The target was a GntR family transcriptional regulator, possibly one domain of it; such proteins are bacterial regulators that typically bind DNA through a winged-helix domain.

Target sequence: MIKFVLDPKAGIPYYRQIIDQIKFGIASGNLKAGEQLPTVRALAVELAVNLNTVTKAYNELEIQKILETQQGTGTFIGKTTISITAREKEKKLKSICNEFLTIAFSYGFSTEEIINEIQKHAKK

The binder was a helical minibinder of 88 residues.

Starting binder sequence: PSRYERLAEELEREARETGNEDAANGAAQAKHLAKDARYGLLSSYTEKELRFYLKQALQYARSEDPVVRAAGRELVEIARELLRERAQ

Co-folded model of the target and the binder:
Amino acid sequence: MIKFVLDPKAGIPYYRQIIDQIKFGIASGNLKAGEQLPTVRALAVELAVNLNTVTKAYNELEIQKILETQQGTGTFIGKTTISITAREKEKKLKSICNEFLTIAFSYGFSTEEIINEIQKHAKK
Amino acid sequence: PSRYERLAEELEREARETGNEDAANGAAQAKHLAKDARYGLLSSYTEKELRFYLKQALQYARSEDPVVRAAGRELVEIARELLRERAQ
């Protein structure tokens, strides 16, 4: 299972962020075929977003056969293979790093300080 | 049609005709209630989920749109009924 993290400053609608995180979770192996997702209502409560936001994300993924809903049981990861190209992975990583670095530089941290701190976390 | 299905249908129509976001959000809430009621799953709703639904329904009940306001009041009653069932 993955932990959903929504970024209000990403310039991307929340429902799209949910879709992306599910697709990346499947492509990375963190979400496996047959794994059960939270209900729409449970996820909406967890993320403090509208039911319609989660519903829209789940519906789009069901249309794509990425998710499967079994009435009375729940919503599950389907068997559809998802591949993410090296270009898509690079673009996502660059976006994450740009956001992170912008914030860190605004607090006056140097590149060297940032690298040292990152290396501490990577050793865990 | 169930009370939840009638609410969902009414709110969907209002959202299409007016573009009212509370109508669209309320319709989604009513649709999920309708589906879960059909499968006997309303008892699985947690108190936290029901209080979240209540908070949203209270917003709809304050709408300037009379259709949304009336449906919102019904959704408030539904959430309160389900919360009372949890207290037992």

The site on the target combined a helix carrying Val40, Arg41, Ala42, Ala44 and Val45 with a second helix carrying Leu51, Asn52 and Thr55. Loop residues Thr39, Ala48, Val49, Asn50, Gln71 and Gly72 completed it. It therefore offered small greasy surfaces, polar asparagines and one prominent positive charge, Arg41.

No laboratory binding data inform this account: structures and outcomes alike were computed. The starting design had no reliably modelled placement on the target, so its contacts could not be described. It served as the first working design.

## Variant 1: N25T, L41F, Y53I

Asn25 sat on the binder's second helix, Leu41 in the following loop and Tyr53 on the third helix. The changes shortened a polar side chain, swapped a greasy one for an aromatic ring and removed a ring. The trio underperformed the working design in silico, which stayed as it was. Neither version was placed reliably, so no contact explained the drop.

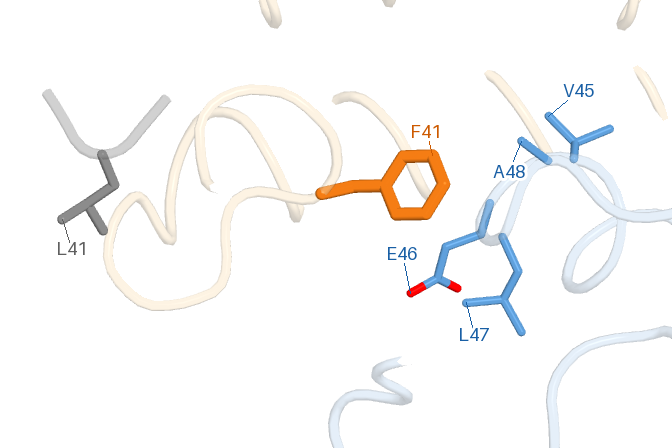
Close-up of L41F, with the old side chain gray, the new one orange and target residues Val45, Glu46, Leu47 and Ala48 blue; the old binder is laid onto the new pose. Throughout, dashed lines are the polar contacts of just the one model drawn; the discussion ignores those that don't recur across predictions.

## Variant 2: A24Y, Y45D, K48A

Here a large ring replaced small Ala24 on helix 2, an acid replaced the loop residue Tyr45, and Lys48 on helix 3 lost its long charged chain. What the old residues touched was unknown. The calculation disfavored this combination, and the working design was kept. The new side chains had no dependable contacts either, leaving the cause open.

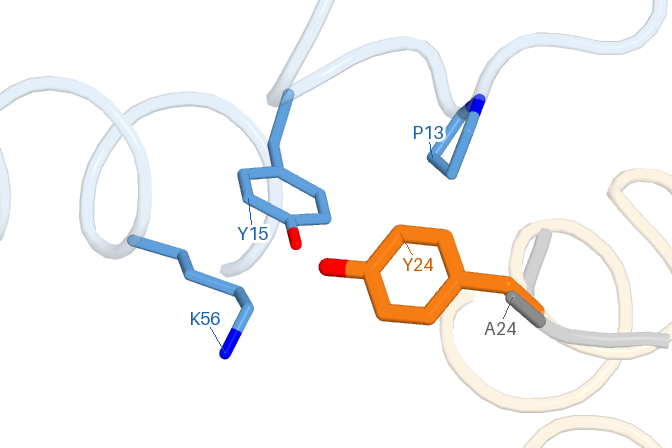
Close-up of A24Y beside target residues Pro13, Tyr15 and Lys56, with the old binder laid onto the new pose.

## Variant 3: A28I, F52I

Both changes introduced branched, greasy isoleucine: at Ala28 on helix 2 it added bulk, and at Phe52 on helix 3 it replaced an aromatic ring. The earlier contacts were again undefined. By the model, this variant was less likely to bind, and it was not carried forward. Without a trustworthy pose, added bulk and lost aromaticity could not be told apart as causes.

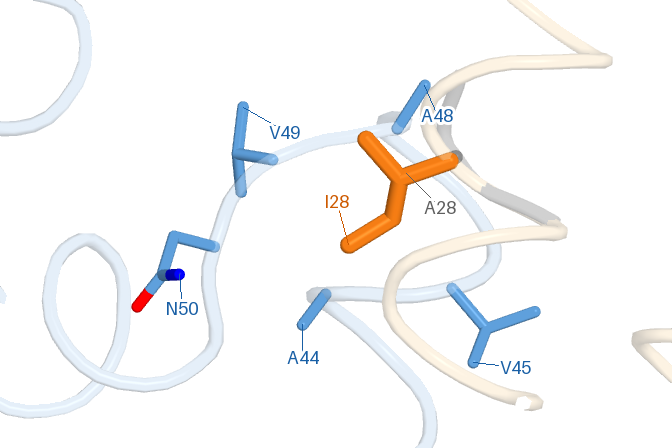
Close-up of A28I beside target residues Ala44, Val45, Ala48, Val49 and Asn50, with the old binder laid onto the new pose.

## Variant 4: N25D, D36E, Y53L

On helix 2, Asn25 became an acid and Asp36 a longer acid; on helix 3, Tyr53 became leucine. None had a known partner on the target. Predicted binding was reduced, so the working design stood. The model gave no firm contacts for the replacements, and the result said little about any one of them.

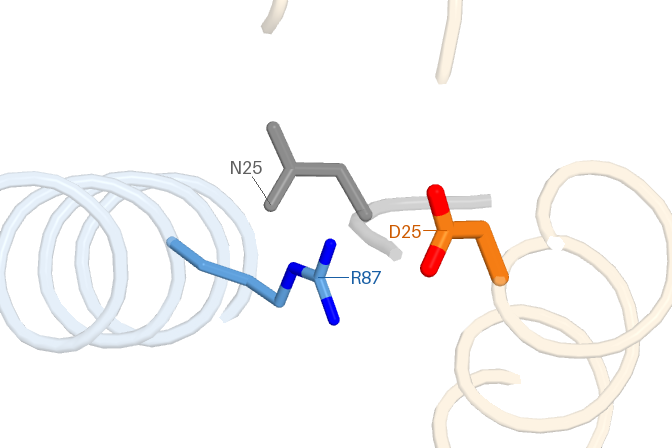
Close-up of N25D beside target residue Arg87, with the old binder laid onto the new pose.

## Variant 5: E10M, H32Q, F52H

Glu10 on helix 1 lost its charge to methionine, His32 on helix 2 became glutamine, and Phe52 on helix 3 became the smaller, more polar histidine. The starting contacts remained undefined. The modelled interaction got weaker, and the working design was unchanged. No reliable contacts appeared at the three positions, so the effect could not be divided among them.

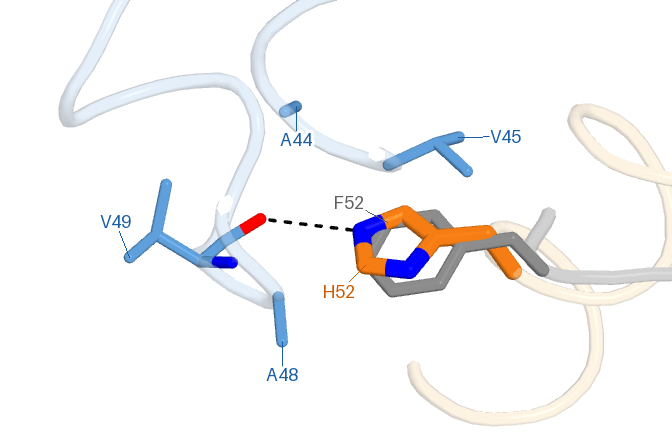
Close-up of F52H beside target residues Ala44, Val45, Ala48 and Val49.

## Variant 6: S44T, Q56Y

Ser44, in the loop before helix 3, gained a methyl group as threonine, while Gln56 on helix 3 became tyrosine. Neither old residue had a defined contact. This pair outperformed the working design by a wide margin in silico and replaced it. The binder now had a confident modelled placement: Thr44 hydrogen-bonded to Arg41, and Tyr56 packed against Asn50 and hydrogen-bonded to its backbone. Tyrosine's ring and hydroxyl plausibly suited that polar loop, though the two changes were not separated.

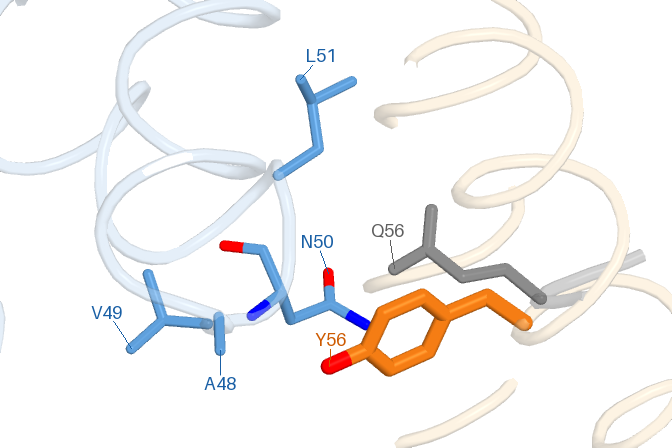
Close-up of Q56Y beside target residues Ala48, Val49, Asn50 and Leu51.

## Variant 7: D36S, E49V

Both old residues were acids facing Arg41. Asp36 on helix 2 formed a salt bridge with it; Glu49 on helix 3 formed another and also packed against it. With serine and valine in their places, predicted binding was greatly reduced, and the working design was retained. The confident placement disappeared. The likely reason was the loss of negative charge around Arg41, but the shares of the two changes remained unknown.

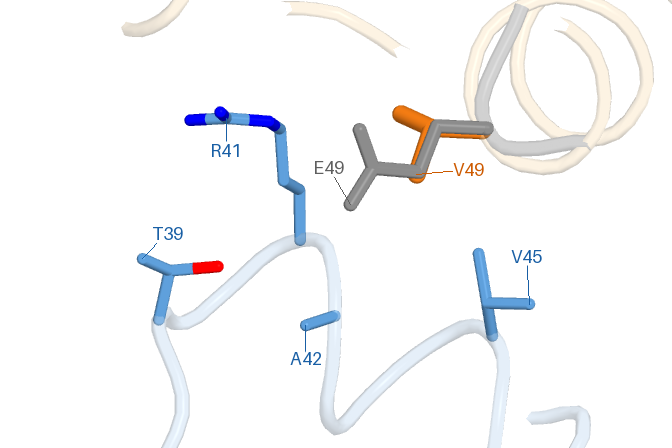
Close-up of E49V beside target residues Thr39, Arg41, Ala42 and Val45, with the variant laid onto the earlier design's pose.

## Variant 8: H32R, Y45D

His32 on helix 2 packed against Val40 and Leu51 and hydrogen-bonded to Thr55; Tyr45 in the loop packed against Arg41. The changes brought in a positive and a negative side chain. The calculation strongly disfavored the pair, so neither was adopted. No dependable contacts remained at either position. Perhaps charged groups could not replace the aromatic packing, although the result did not show which change mattered more.

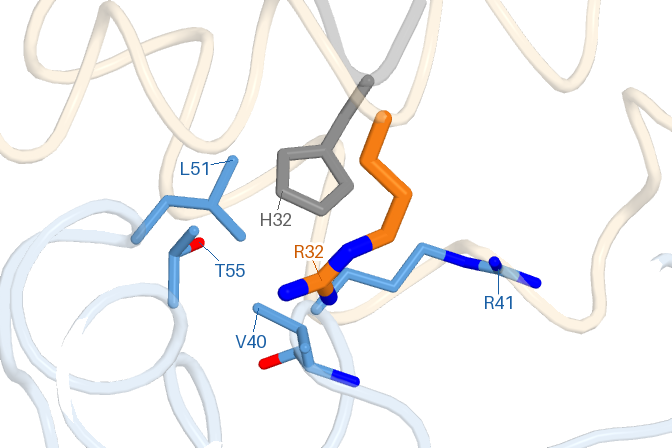
Close-up of H32R beside target residues Val40, Arg41, Leu51 and Thr55, with the variant laid onto the earlier design's pose.

## Variant 9: N25L, Y39F

Asn25 packed against Asn50 and hydrogen-bonded to Asn52. Tyr39, at the end of helix 2, made only slight contact with Gln71. Leucine removed the polar group at 25; phenylalanine removed just the hydroxyl at 39. By the model, this variant was far less likely to bind, and the working design held. The pose was no longer reliable. Leucine's inability to hydrogen-bond with Asn52 may have contributed, but the pair was not separated.

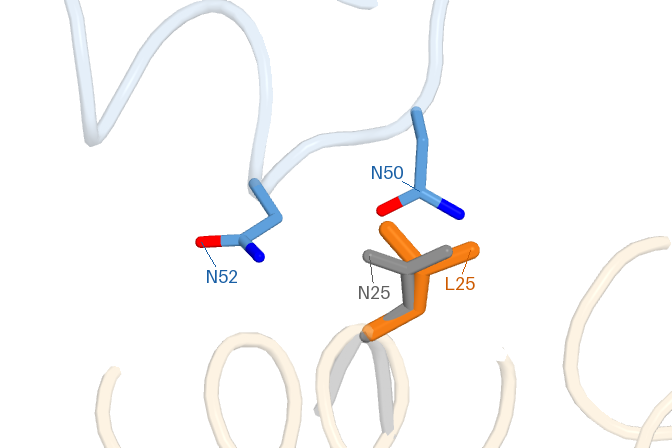
Close-up of N25L beside target residues Asn50 and Asn52, with the variant laid onto the earlier design's pose.

## Variant 10: F52H

Phe52, on helix 3, packed against Ala44, Val45 and Ala48. This single change put a smaller, polar aromatic ring there. It was favored by the calculation and became the new working design. His52 kept all three packing contacts and added a hydrogen bond to the backbone of Val49, a likely source of the predicted gain. Elsewhere, Asn25 now packed against Asn52 and Tyr56 against Val49.

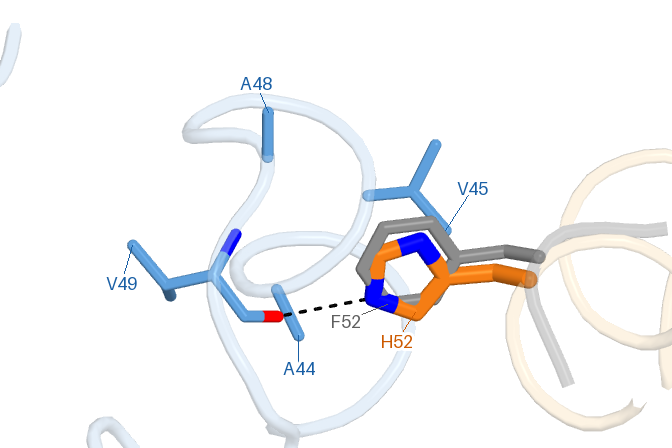
Close-up of F52H beside target residues Ala44, Val45, Ala48 and Val49.

## Variant 11: N25D, Q29E, A70E

Asn25 packed against Asn50 and Asn52 and hydrogen-bonded to Asn52, Gln29 on helix 2 only grazed Leu51, and Ala70 on helix 4 had no lasting target contact. All three became acids. Predicted binding improved, and the trio was carried forward. Asp25 preserved its predecessor's contacts, Glu29 formed a salt bridge with Arg41, and Glu70 still touched nothing steadily.

The rest of the interface shifted too. Tyr45 gained a hydrogen bond to Arg41 and His52 one to the backbone of Ala44, while Asp36 and Glu49 lost their salt bridges with Arg41 and His52 its packing on Ala48. The new charge pairing at Glu29 probably helped, but the gain belonged to the set.

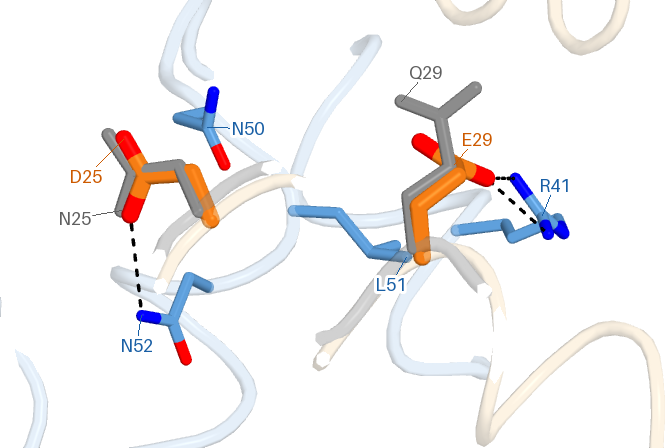
Close-up of N25D and Q29E beside target residues Arg41, Asn50, Leu51 and Asn52.

## Variant 12: D36Y, L41K, S43D

Asp36 now made only marginal contact with Arg41, Leu41 packed against Gly72, and Ser43 in the loop had no steady partner. The replacements were a bulky ring, a positive chain and an acid. In silico, the variant fell far below the working design, which was kept. All three positions lost any confident placement, and the combined result did not identify the cause.

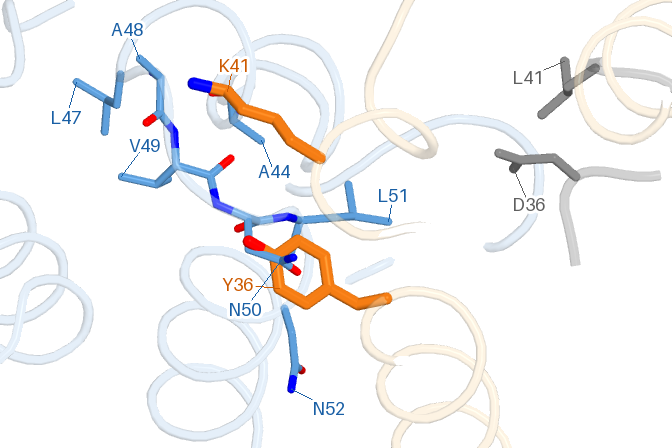
Close-up of L41K and D36Y beside target residues Ala44, Leu47, Ala48, Val49, Asn50, Leu51 and Asn52, with the variant laid onto the earlier design's pose.

## Variant 13: L41K

This change tested lysine alone at the loop position where Leu41 packed against Gly72. Predicted binding was essentially unchanged, and the working design kept its leucine. Lys41 hydrogen-bonded to the backbone of Gly72 instead of packing there. The polar contact may have offset the lost greasy one.

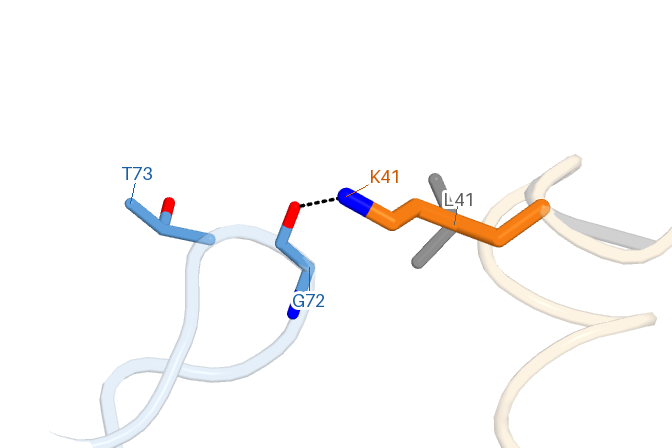
Close-up of L41K beside target residues Gly72 and Thr73.

## Variant 14: Y39L

Tyr39 now packed against both Gln71 and Gly72. Leucine was greasy but smaller, with neither ring nor hydroxyl. The modelled interaction became much weaker, and the change was dropped. Leu39 still packed against Gln71 but not Gly72; His52 lost its hydrogen bond to the backbone of Ala44, while Glu29 gained packing on Leu51. The smaller side chain probably covered the loop less well, though these modest shifts did not fully account for so large a drop.

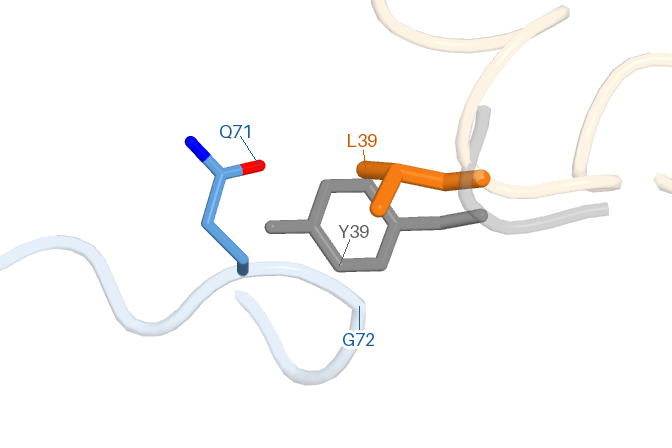
Close-up of Y39L beside target residues Gln71 and Gly72.

## Variant 15: Y39H, Y45M

Tyr39 packed against Gln71 and Gly72, while Tyr45 both packed against Arg41 and hydrogen-bonded to it. Histidine kept a smaller ring at 39; methionine kept only a flexible, greasy chain at 45. The pair was strongly disfavored by the calculation, leaving the working design in place. Neither new residue had a reliable contact. Methionine's lack of a hydroxyl for Arg41 could have contributed, but the changes were tested together.

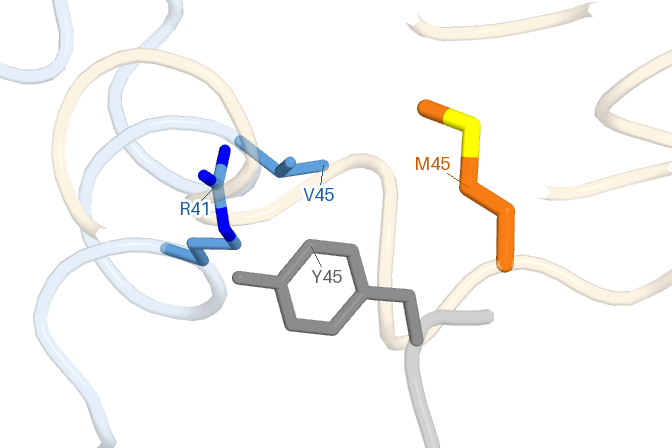
Close-up of Y45M beside target residues Arg41 and Val45, with the variant laid onto the earlier design's pose.

## Variant 16: H32M, L41K

His32 packed against Val40 and Leu51 and hydrogen-bonded to Thr55; Leu41 packed against Gly72. The variant underperformed in silico and was not adopted. Met32 kept the packing and extended it to Arg41, but lost the hydrogen bond to Thr55. Lys41 made only slight contact with Gly72.

Around Arg41, contacts from Asp36, Thr44 and Glu49 replaced those from Glu29 and Tyr45, and His52 lost its bond to the Ala44 backbone. Since L41K alone had been neutral, the missing polar contact at 32 was a reasonable suspect, though an effect of the combination remained possible.

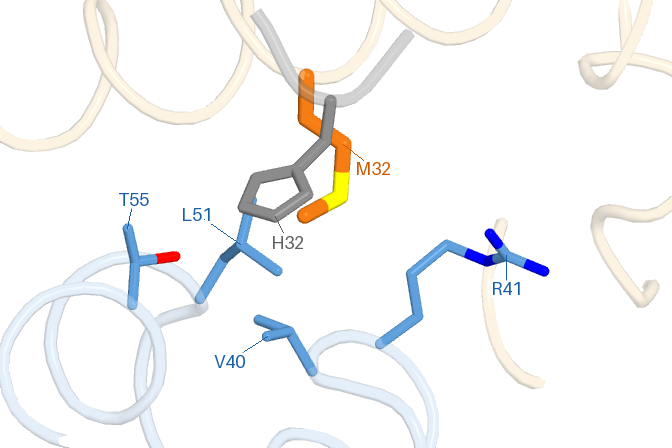
Close-up of H32M beside target residues Val40, Arg41, Leu51 and Thr55.

## Variant 17: Y45F, K48S, E49H

Tyr45 packed against and hydrogen-bonded to Arg41, Lys48 packed against Val45, and Glu49 packed against both. The changes removed a hydroxyl, a long chain and a negative charge. By the model, binding became far less likely, and the working design remained. The new residues had no confident placement. Weaker polar and charge complementarity to Arg41 was a plausible cause, but no single change could be blamed.

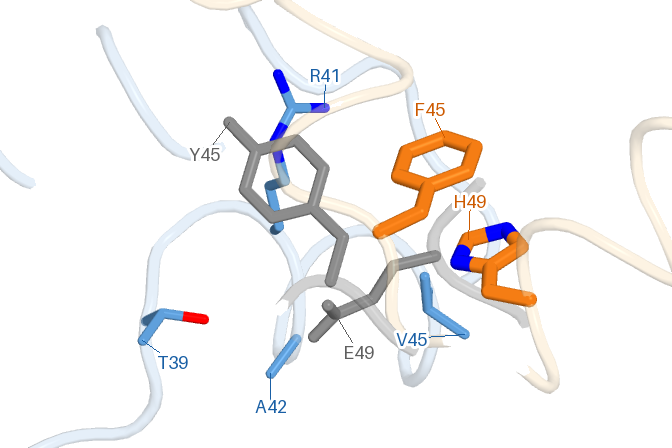
Close-up of E49H and Y45F beside target residues Thr39, Arg41, Ala42 and Val45, with the variant laid onto the earlier design's pose.

## Variant 18: D36Y

Asp36, on helix 2, made only a glancing contact with Arg41. Here tyrosine replaced it alone, exchanging a small acid for a large neutral ring. Predicted binding dropped sharply, and the working design kept Asp36. No trustworthy pose survived. Losing negative charge near Arg41 may have mattered, although so slight a contact did not explain the size of the effect.

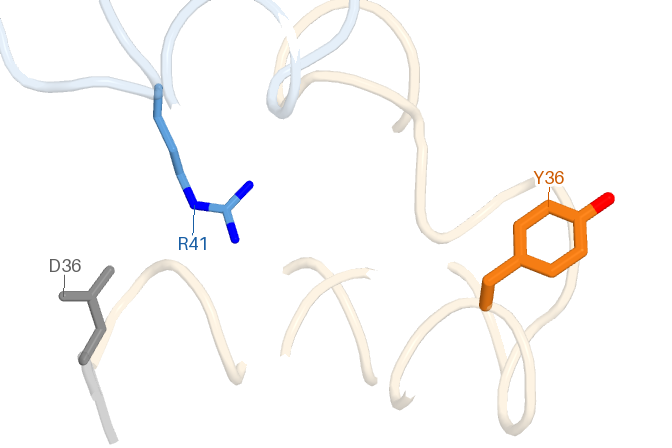
Close-up of D36Y beside target residue Arg41, with the variant laid onto the earlier design's pose.

## The design that stood at the end

The best design was the one reached with N25D, Q29E and A70E, which also carried S44T, Q56Y and F52H. It was predicted to be far better than the starting design, with a confident modelled interface.

Final binder sequence: PSRYERLAEELEREARETGNEDAADGAAEAKHLAKDARYGLLSTYTEKELRHYLKYALQYARSEDPVVREAGRELVEIARELLRERAQ

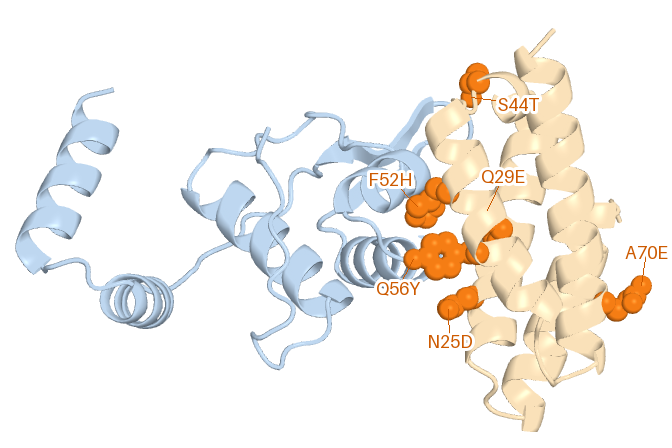
The whole final complex, with the target pale blue, the binder pale orange and the side chains that differ from the start shown as orange spheres.

## What this target wants from a binder

The predictions favored negative charge and a tyrosine around Arg41. In the final model, Glu29 paired with its charge, Glu49 packed against it, and Tyr45 packed and hydrogen-bonded. Asp36 barely touched it, yet D36Y alone was very costly. Losses at 45 and 49 always came in combinations, so their separate importance stayed uncertain.

Over Ala44 and Val45, a compact ring that could also hydrogen-bond was favored: histidine at 52 beat phenylalanine when tested alone in a placed design. Nearby, Lys48 packed against Val45. At 32, histidine joined packing on Val40 and Leu51 to a hydrogen bond with Thr55; arginine, glutamine and methionine appeared only in losing combinations.

The asparagines favored polar partners. Asp25 engaged Asn50 and Asn52, Tyr56 met the backbone of Asn50, and Tyr60 hydrogen-bonded to Asn50. The gains that came with Asp25 and Tyr56 were shared with other changes. Ala28 packed against Asn52; extra bulk there was tried only alongside F52I, before any reliable pose existed.

At the Gln71 and Gly72 loop, Tyr39 was favored clearly over leucine, while position 41 tolerated leucine or lysine. The predictions therefore favor keeping the acids near Arg41, the tyrosine at 39 and polar groups facing the asparagines, and avoiding tyrosine at 36 or leucine at 39.